# A minibinder for a LysR substrate-binding domain

The target is a LysR substrate-binding domain-containing protein from Gammaproteobacteria, possibly just one domain of it. Its site comprises a strand near the N-terminus and the surrounding helices and loops.

Target sequence: MTSAVDLLIDTHLHSGQAISHHVLYQDRVQMYCRAGHPALDGPQDETTLAEYEFALLLPEGQRYPTLHRRLQEEMGERRCGFSTFNLMTQAAMIAGSDMLGLTTERLFAMVSRLWPLQTLDFPSLGGEQIDVALHFNKLSGKEPLLKEIIETVIRSFKA

Starting binder, 93 residues: SRFKALLAILVFLSFMAGVAAAKKPGKKKSKRDSIRFEVFGQSIEFDKEDPEDRELLRKFLKMLKNASDLSDDEFADIMRQYYEEGLERLRSR

A model of the two together, with the target as the first chain:
């Protein structure tokens, strides 16, 4: 997390000596596609799924470093049909295409309320558990407004 | 409730992207006057001196504090409303 970002929620831990973090929840990585996708009717292995393009949610390598490396080893370079930094844009593009995507259980639960989507049972994902955490600069956490935001976010995930 | 908090944050970020696209460039004064928030790669910036941004932040915090008191349907309706309004601001202006 750079000095240009006050609050960060994501899976990667960009720890500097001045960065605090608080785990909000745990999640699992999933692969997904549109409802009715052809891949749902056949084998969901590396060779078959590598035939499709992916809609990437950037930055994927930082978000899932171990999984990203393993997928590259097993599937090779995935073909990118689309890339974005926006979760909702990724989901909309996947819902309207045959592209595949990576997500998590909780994120999938949200976007699948908006578009007809389905998870794939991809064996190599192995149920990898990931932490989603709030990160903030320790000094920024003392500023009253930021402190209120931080405390409200943390409390919201405990309820 | 964890689902509600995450949905609220992501929908609010989408809404704020629409607000930011509609803003005039000259409103940002200094780095001390802003709060930069990033969630799963989506980044937004609040200008603490902009009354509109302060009101949006206040609404966001109130929604987070009250999320567990709403039924799942009430919460989804409010979030859909914010998402649609944010898209409309981004698309139309």
């Amino acid at each position: 997390m750079t000095s240009a970002v006050d609050l960060l929620i994501d899976t990667h831990l960009h720890s500097g000596q001045a960065i605090s973090h608080h785990v909000l929840y745990q999640d699992r990585v999933q692969m997904y596609c549109r409802a009715g996708h052809p891949a749902l009717d056949g084998p969901q292995d590396e060779t078959t799924l590598a035939e499709y393009e992916f809609a990437l949610l950037l930055p994927e390598g930082q978000r899932y470093p171990t999984l990203h490396r393993r997928l590259q080893e097993e599937m090779g370079e995935r073909r990118c049909g689309f890339s974005t930094f926006n979760l909702m844009t990724q989901a909309a593009m996947i819902a309207g295409s045959d592209m595949l995507g990576l997500t998590t259980e909780r994120l999938f639960a949200m976007v699948s309320r908006l578009w007809p989507l389905q998870t794939l049972d991809f064996p190599s994902l192995g149920g990898e558990q990931i932490d989603v955490a709030l990160h903030f600069n320790k000094l920024s956490g003392k500023e009253p407004l930021l402190k209120e935001i931080i405390e409200t976010v943390i409390r919201s995930f405990k309820a | 409730s964890r689902f509600k908090a995450l949905l609220a944050i992501l929908v609010f970020l989408s809404f704020m992207a629409g607000v930011a696209a509609a803003k005039k460039p000259g409103k940002k004064k200094s780095k001390r006057d802003s709060i930069r928030f990033e969630v799963f790669g989506q980044s937004i910036e609040f200008d603490k001196e902009d009354p509109e941004d302060r009101e949006l932040l206040r609404k966001f915090l109130k929604m987070l504090k009250n999320a567990s008191d709403l039924s799942d349907d009430e919460f989804a309706d409010i979030m859909r409303q914010y998402y649609e309004e944010g898209l409309e601001r981004l698309r139309s202006r």

All structures and effects on binding here are computed judgments, not measurements. Each round makes one or two swaps in the incumbent, the best design so far. Swaps always refer to the binder, and target residues are identified as such.

## The binder's helices

Round 1 tries Y83R in the third helix, where the tyrosine rests against target M88. The ranking is about level, so the starting design stays. Arginine finds no lasting partner, which suggests that the ring's contact is worth little.

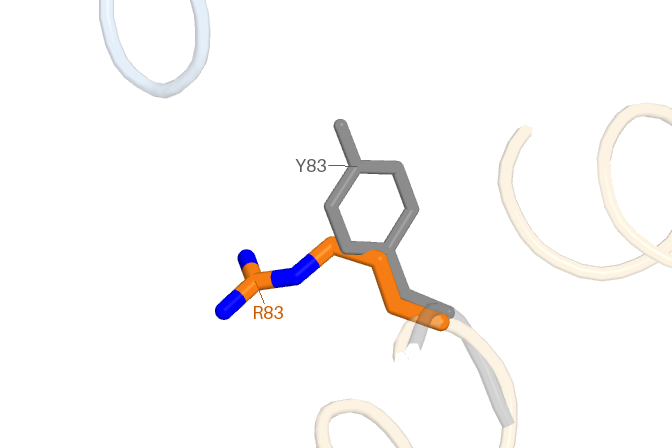
Y83R, with the old binder overlaid on the new pose, the old side chain gray and the new orange; target residues, blue elsewhere, are too distant to draw. Throughout, dashed lines are the polar contacts of just the one model drawn; some don't hold up in repeat predictions, and the text doesn't count them.

Round 2 pairs F3N with S68N. In the first helix, F3 touches target A109, while S68 in the second has no stable contact. Predicted affinity rises, and this design becomes the incumbent. N3 lies against target R106, N68 stays unengaged, and binder Q42 loses its hydrogen bond to target N86. A polar amide may suit the arginine's neighborhood, but neither swap can be credited alone.

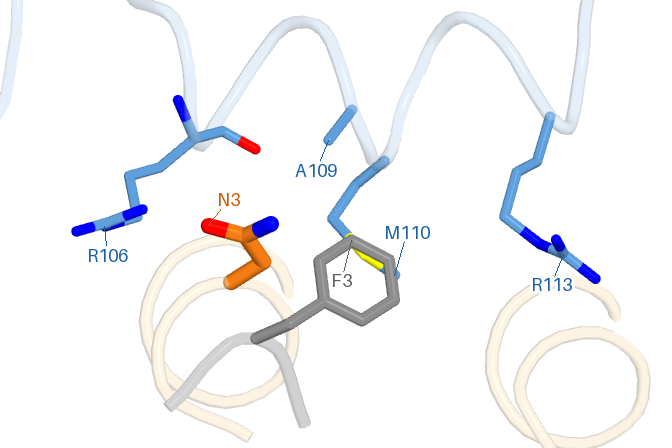
F3N with target R106, A109, M110 and R113.

Round 3 makes R80Y in the third helix, where arginine only grazes target R113 and L114. The prediction hardly moves, and R80 is kept. Tyrosine settles against target L114, apparently too peripheral a contact to matter.

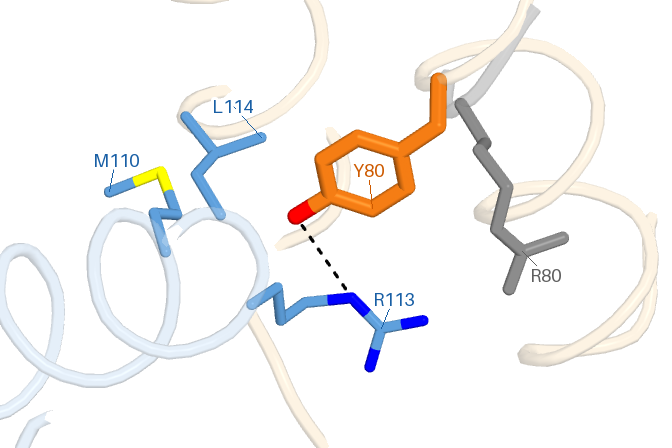
R80Y, overlaid, with target M110, R113 and L114.

Round 4 combines N3D and S14D in the first helix. N3 touches target R106, and S14 hydrogen-bonds to target N86. The pair ranks about the same and is not adopted. D14 preserves the hydrogen bond, D3 merely brushes target R106, A109 and M110, and binder K48 loses a salt bridge to target E143. Neither new charge forms a salt bridge, which may explain the lack of gain.

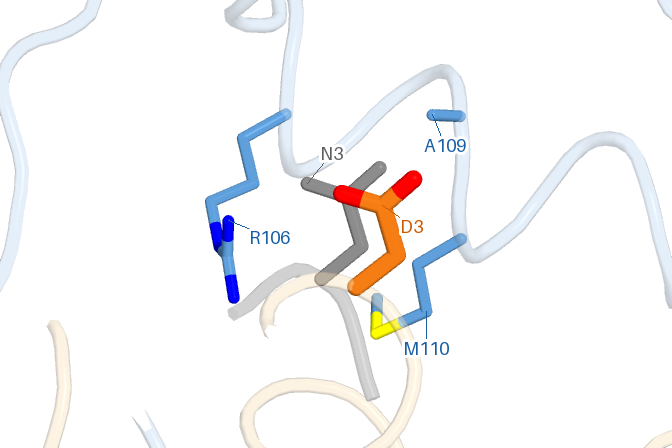
N3D with target R106, A109 and M110.

## The loop between the strands and the surrounding helices

Round 5 tests L6F with F40Y. In the first helix, L6 contacts target Y25, L107 and F157. F40, in the loop after the first strand, meets target D10, T11, R63 and V132, with backbone hydrogen bonds to target I9 and R63. The result is a poorer predicted binder. F6 adds target R106, while Y40 gains a hydrogen bond to target Y25 and loses T11. Either larger side chain might fit less comfortably, despite the new contacts.

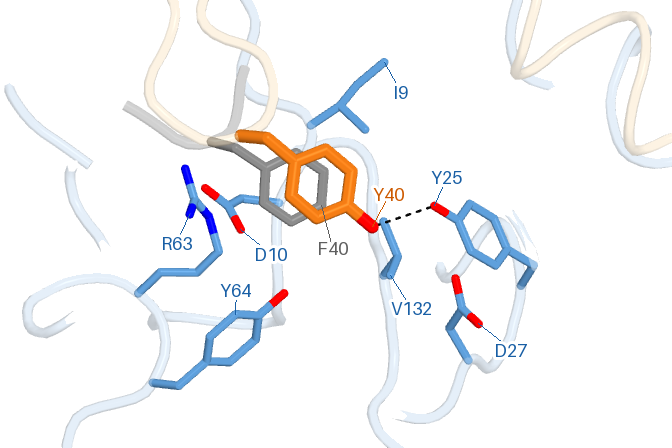
F40Y with target residues including I9, D10, Y25, R63 and V132.

Round 6 tries Y83D. In the incumbent, this tyrosine touches target M88 and hydrogen-bonds to target T89. The swap comes out ahead in the prediction and is carried forward. Aspartate has no persistent target contact, though binder I9 now reaches target V153. Arginine also removed the ring, without benefit, so the negative charge or shorter side chain may be what helps, indirectly.

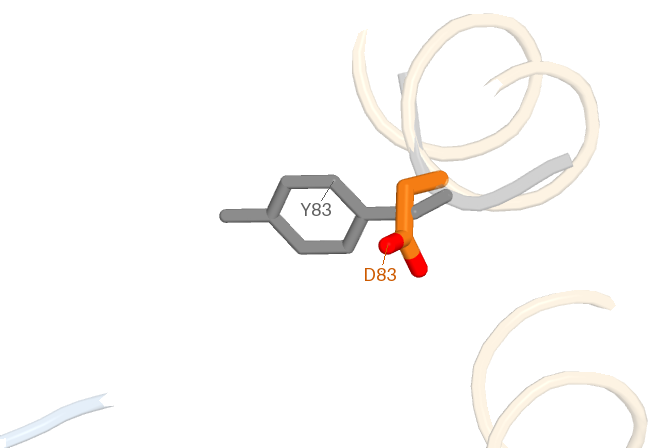
Y83D, overlaid, with no target residue near enough to draw.

Round 7 joins R2P to the reversal D83Y. Near the binder's N-terminus, R2 skims target R106, whereas D83 is unengaged. Predicted affinity falls. Proline contacts target R106 and F157, tyrosine regains target M88, and the first helix's contacts shift, with binder L6 and L10 leaving target M110. Undoing round 6 could account for the decline, leaving proline's effect unknown.

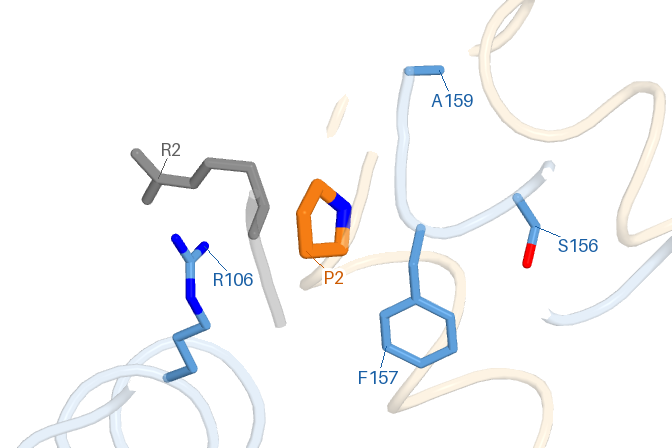
R2P, overlaid, with target R106, S156, F157 and A159.

## The second helix and the strands

Round 8 makes L57V and L64N in the second helix. L57 lies against target L145 and I149, and L64 against target T152 and S156. The design ranks far worse. V57 scarcely reaches target I149, and N64 hydrogen-bonds to target S156 but gives up the leucine's packing. Lost nonpolar contact is the likely cost, although the two swaps cannot be separated.

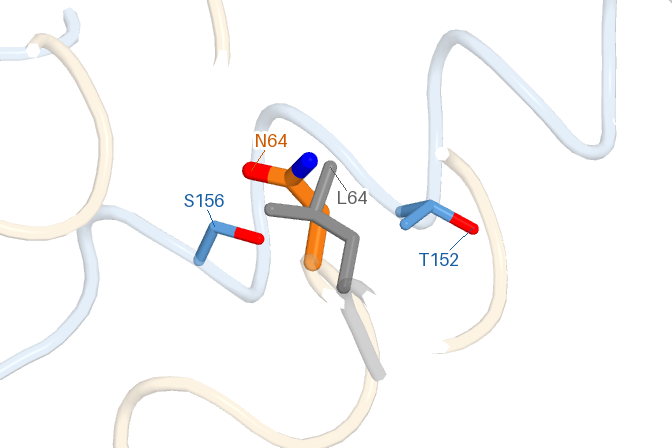
L64N with target T152 and S156.

Round 9 couples R36I with F40H. In the first strand, R36 touches target A4 and pairs its backbone with target D6 and L7. F40 sits among target D10, T11, R63, L107 and V132. Predicted affinity falls sharply. Backbone pairing survives, and I36 contacts target V5. Histidine hydrogen-bonds to target D10 and Y25 but loses T11 and R63. Its smaller, more polar ring may fill this pocket poorly, though isoleucine could also contribute.

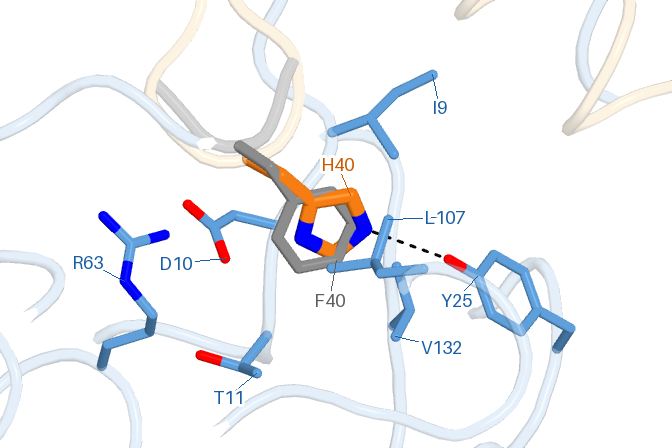
F40H with target I9, D10, T11, Y25, R63, L107 and V132.

Round 10 combines S43V, in the second strand, with D83Y. Neither outgoing residue holds a target contact. The pair comes out far behind in the prediction. V43 remains unengaged and Y83 returns to target M88, while binder I9, L10 and F40 lose target V153, M110 and L107, respectively. Polar contacts appear elsewhere. Losing D83 probably contributes, but the contacts do not clearly explain so large a drop.

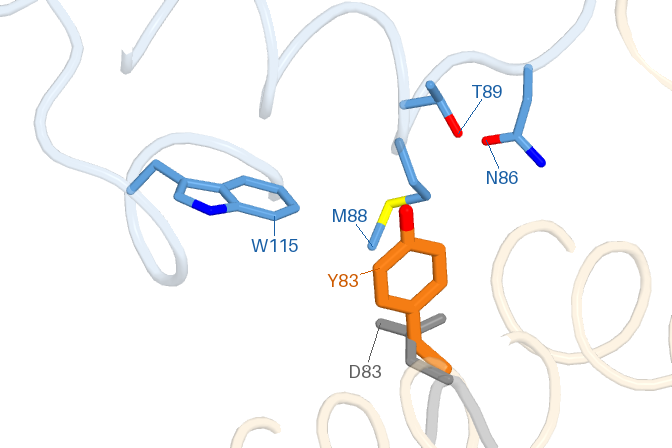
D83Y, overlaid, with target N86, M88, T89 and W115.

Round 11 tries R36T alone, replacing the arginine beside target A4. Predicted affinity is essentially unchanged, and the incumbent stands. Threonine keeps the strand pairing, touches target V5 and hydrogen-bonds to the backbone of target A4. This position seems to work mainly through its backbone, which casts more suspicion on F40H in round 9 without clearing R36I.

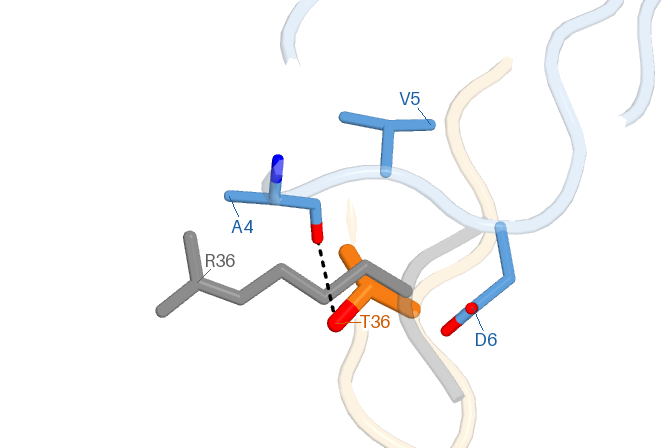
R36T with target A4, V5 and D6.

## Where helices meet helices

Round 12 pairs L6I with D83Y. L6 now contacts target M110 and F157, while D83 has no partner. This variant ranks worse. I6 keeps target F157 but trades M110 for L107, binder L10 also leaves target M110, and Y83 meets target M88 and W115. Every return to tyrosine has coincided with that L10 loss, so isoleucine need not be responsible.

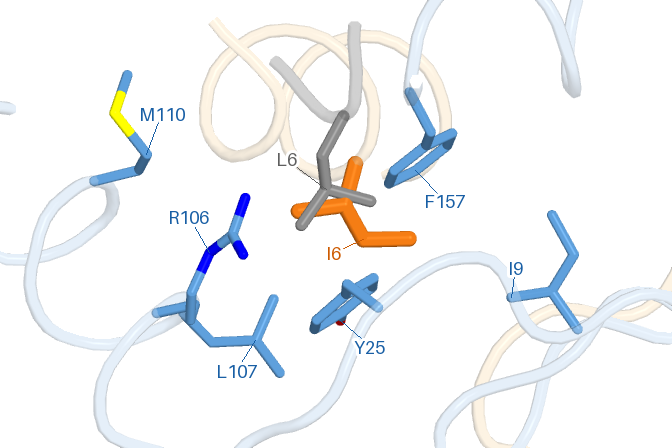
L6I with target I9, Y25, R106, L107, M110 and F157.

Round 13 makes L61H in the second helix, where leucine nestles among target E148, I149 and T152. It is a much poorer predicted binder. Histidine keeps those neighbors and hydrogen-bonds to target T152, but binder L64 loses that threonine, and binder I9 and F40 also shed contacts. A polar ring probably pays a price for leaving water that the hydrogen bond cannot repay.

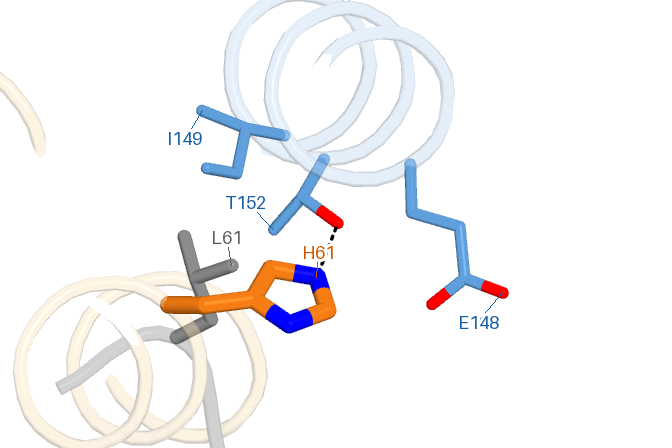
L61H with target E148, I149 and T152.

Round 14 tests A76L in the third helix, where alanine makes no regular contact with the target. The swap comes out behind in the prediction. Leucine only brushes target M110, R113 and L114, while binder L6 gains target L107 and binder I9 gains target I9. These contacts leave the decline unexplained.

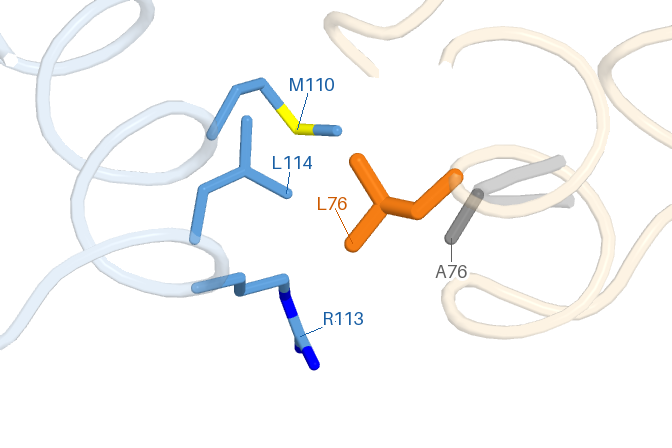
A76L, overlaid, with target M110, R113 and L114.

Round 15 tries Q81K at another third-helix position with no lasting target partner. The ranking holds about steady, and Q81 remains. Lysine is equally unengaged, so its charge presumably has little to act on.

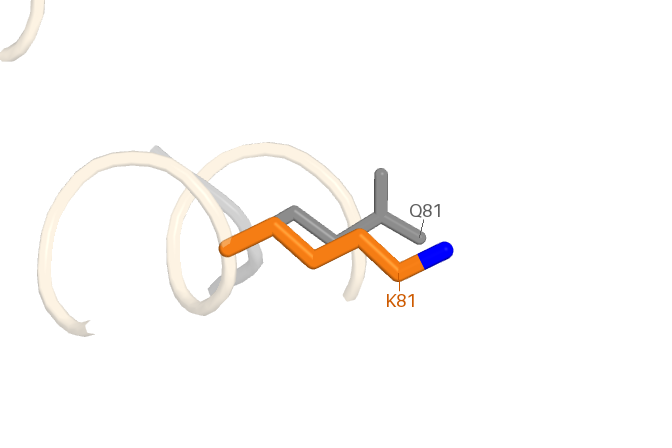
Q81K, with no target residue near enough to draw.

## Side chains facing target I9 and I149

Round 16 makes V39I in the first strand, where valine rests on target I9. Predicted affinity falls steeply. Isoleucine keeps that contact, but binder I9 loses target V153, and binder K31 gains a hydrogen bond to the backbone of target S3. The swap adds just one carbon, suggesting a snug site with no room for it.

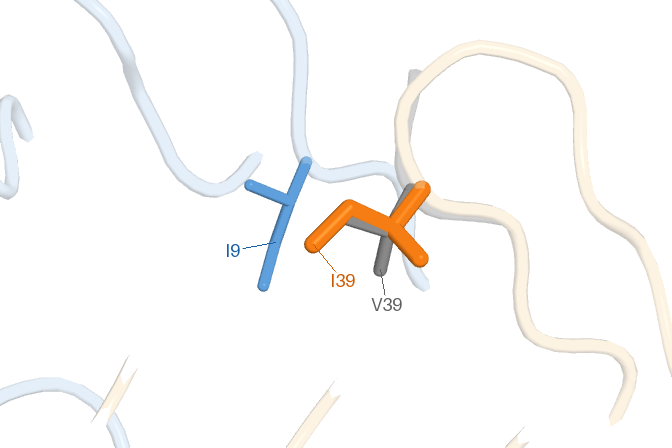
V39I with target I9.

Round 17 tries L61F, replacing the leucine among target E148, I149 and T152. The design ranks worse. Phenylalanine retains target I149 and T152 but loses E148. Binder L57 leaves target L145, although binder L7 and F40 gain contacts. Taken with L61H, this suggests that leucine's shape matters as well as its nonpolar character.

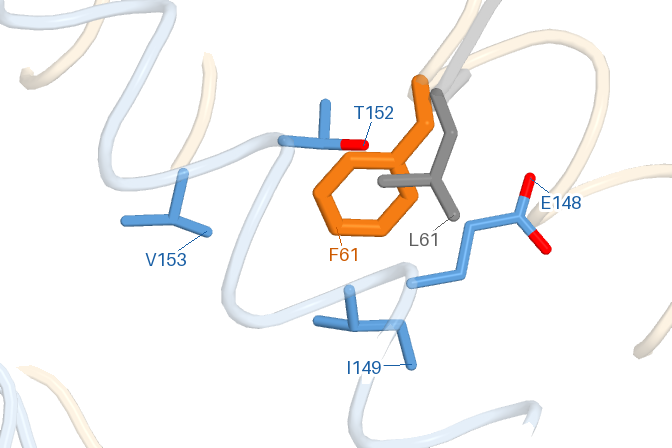
L61F with target E148, I149, T152 and V153.

## The whole interface

The best design is the incumbent from round 6, carrying F3N, S68N and Y83D. It ranks far better than the start, and its interface is predicted with confidence.

Final binder: SRNKALLAILVFLSFMAGVAAAKKPGKKKSKRDSIRFEVFGQSIEFDKEDPEDRELLRKFLKMLKNANDLSDDEFADIMRQYDEEGLERLRSR

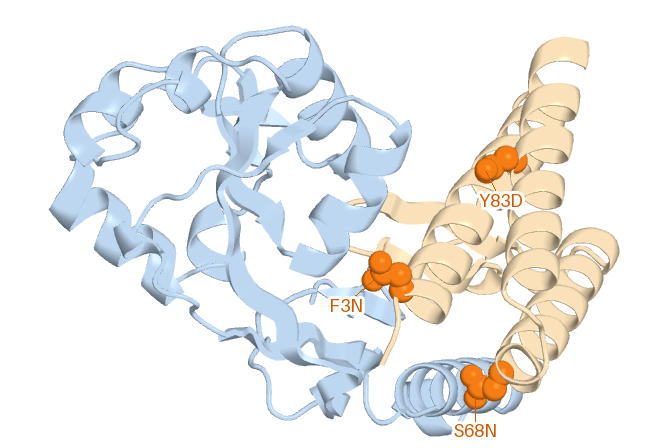
The final complex, with the target pale blue, the binder pale orange and side chains changed from the start as orange spheres.

The predictions favor a binder whose R36, E38 and F40 pair through their backbones with target D6, L7 and I9. Along this stretch, position 36 tolerates threonine, position 39 prefers valine to isoleucine, and phenylalanine looks best at 40, though its alternatives appear only in paired swaps.

Nonpolar helix faces complete the modelled interface. Binder A5, L6, L7, I9 and L10 cover target M110, V153 and F157. Binder leucines 57, 61 and 64 follow the target helix from L145 to S156, beside a salt bridge from binder K65 to target E148. At the margins, the predictions favor aspartate at binder position 83 and, as a pair, asparagines at 3 and 68. They argue against rings at 61, extra bulk at 39 or 76, restoring tyrosine at 83, and trading well-fitted nonpolar side chains for hydrogen bonds.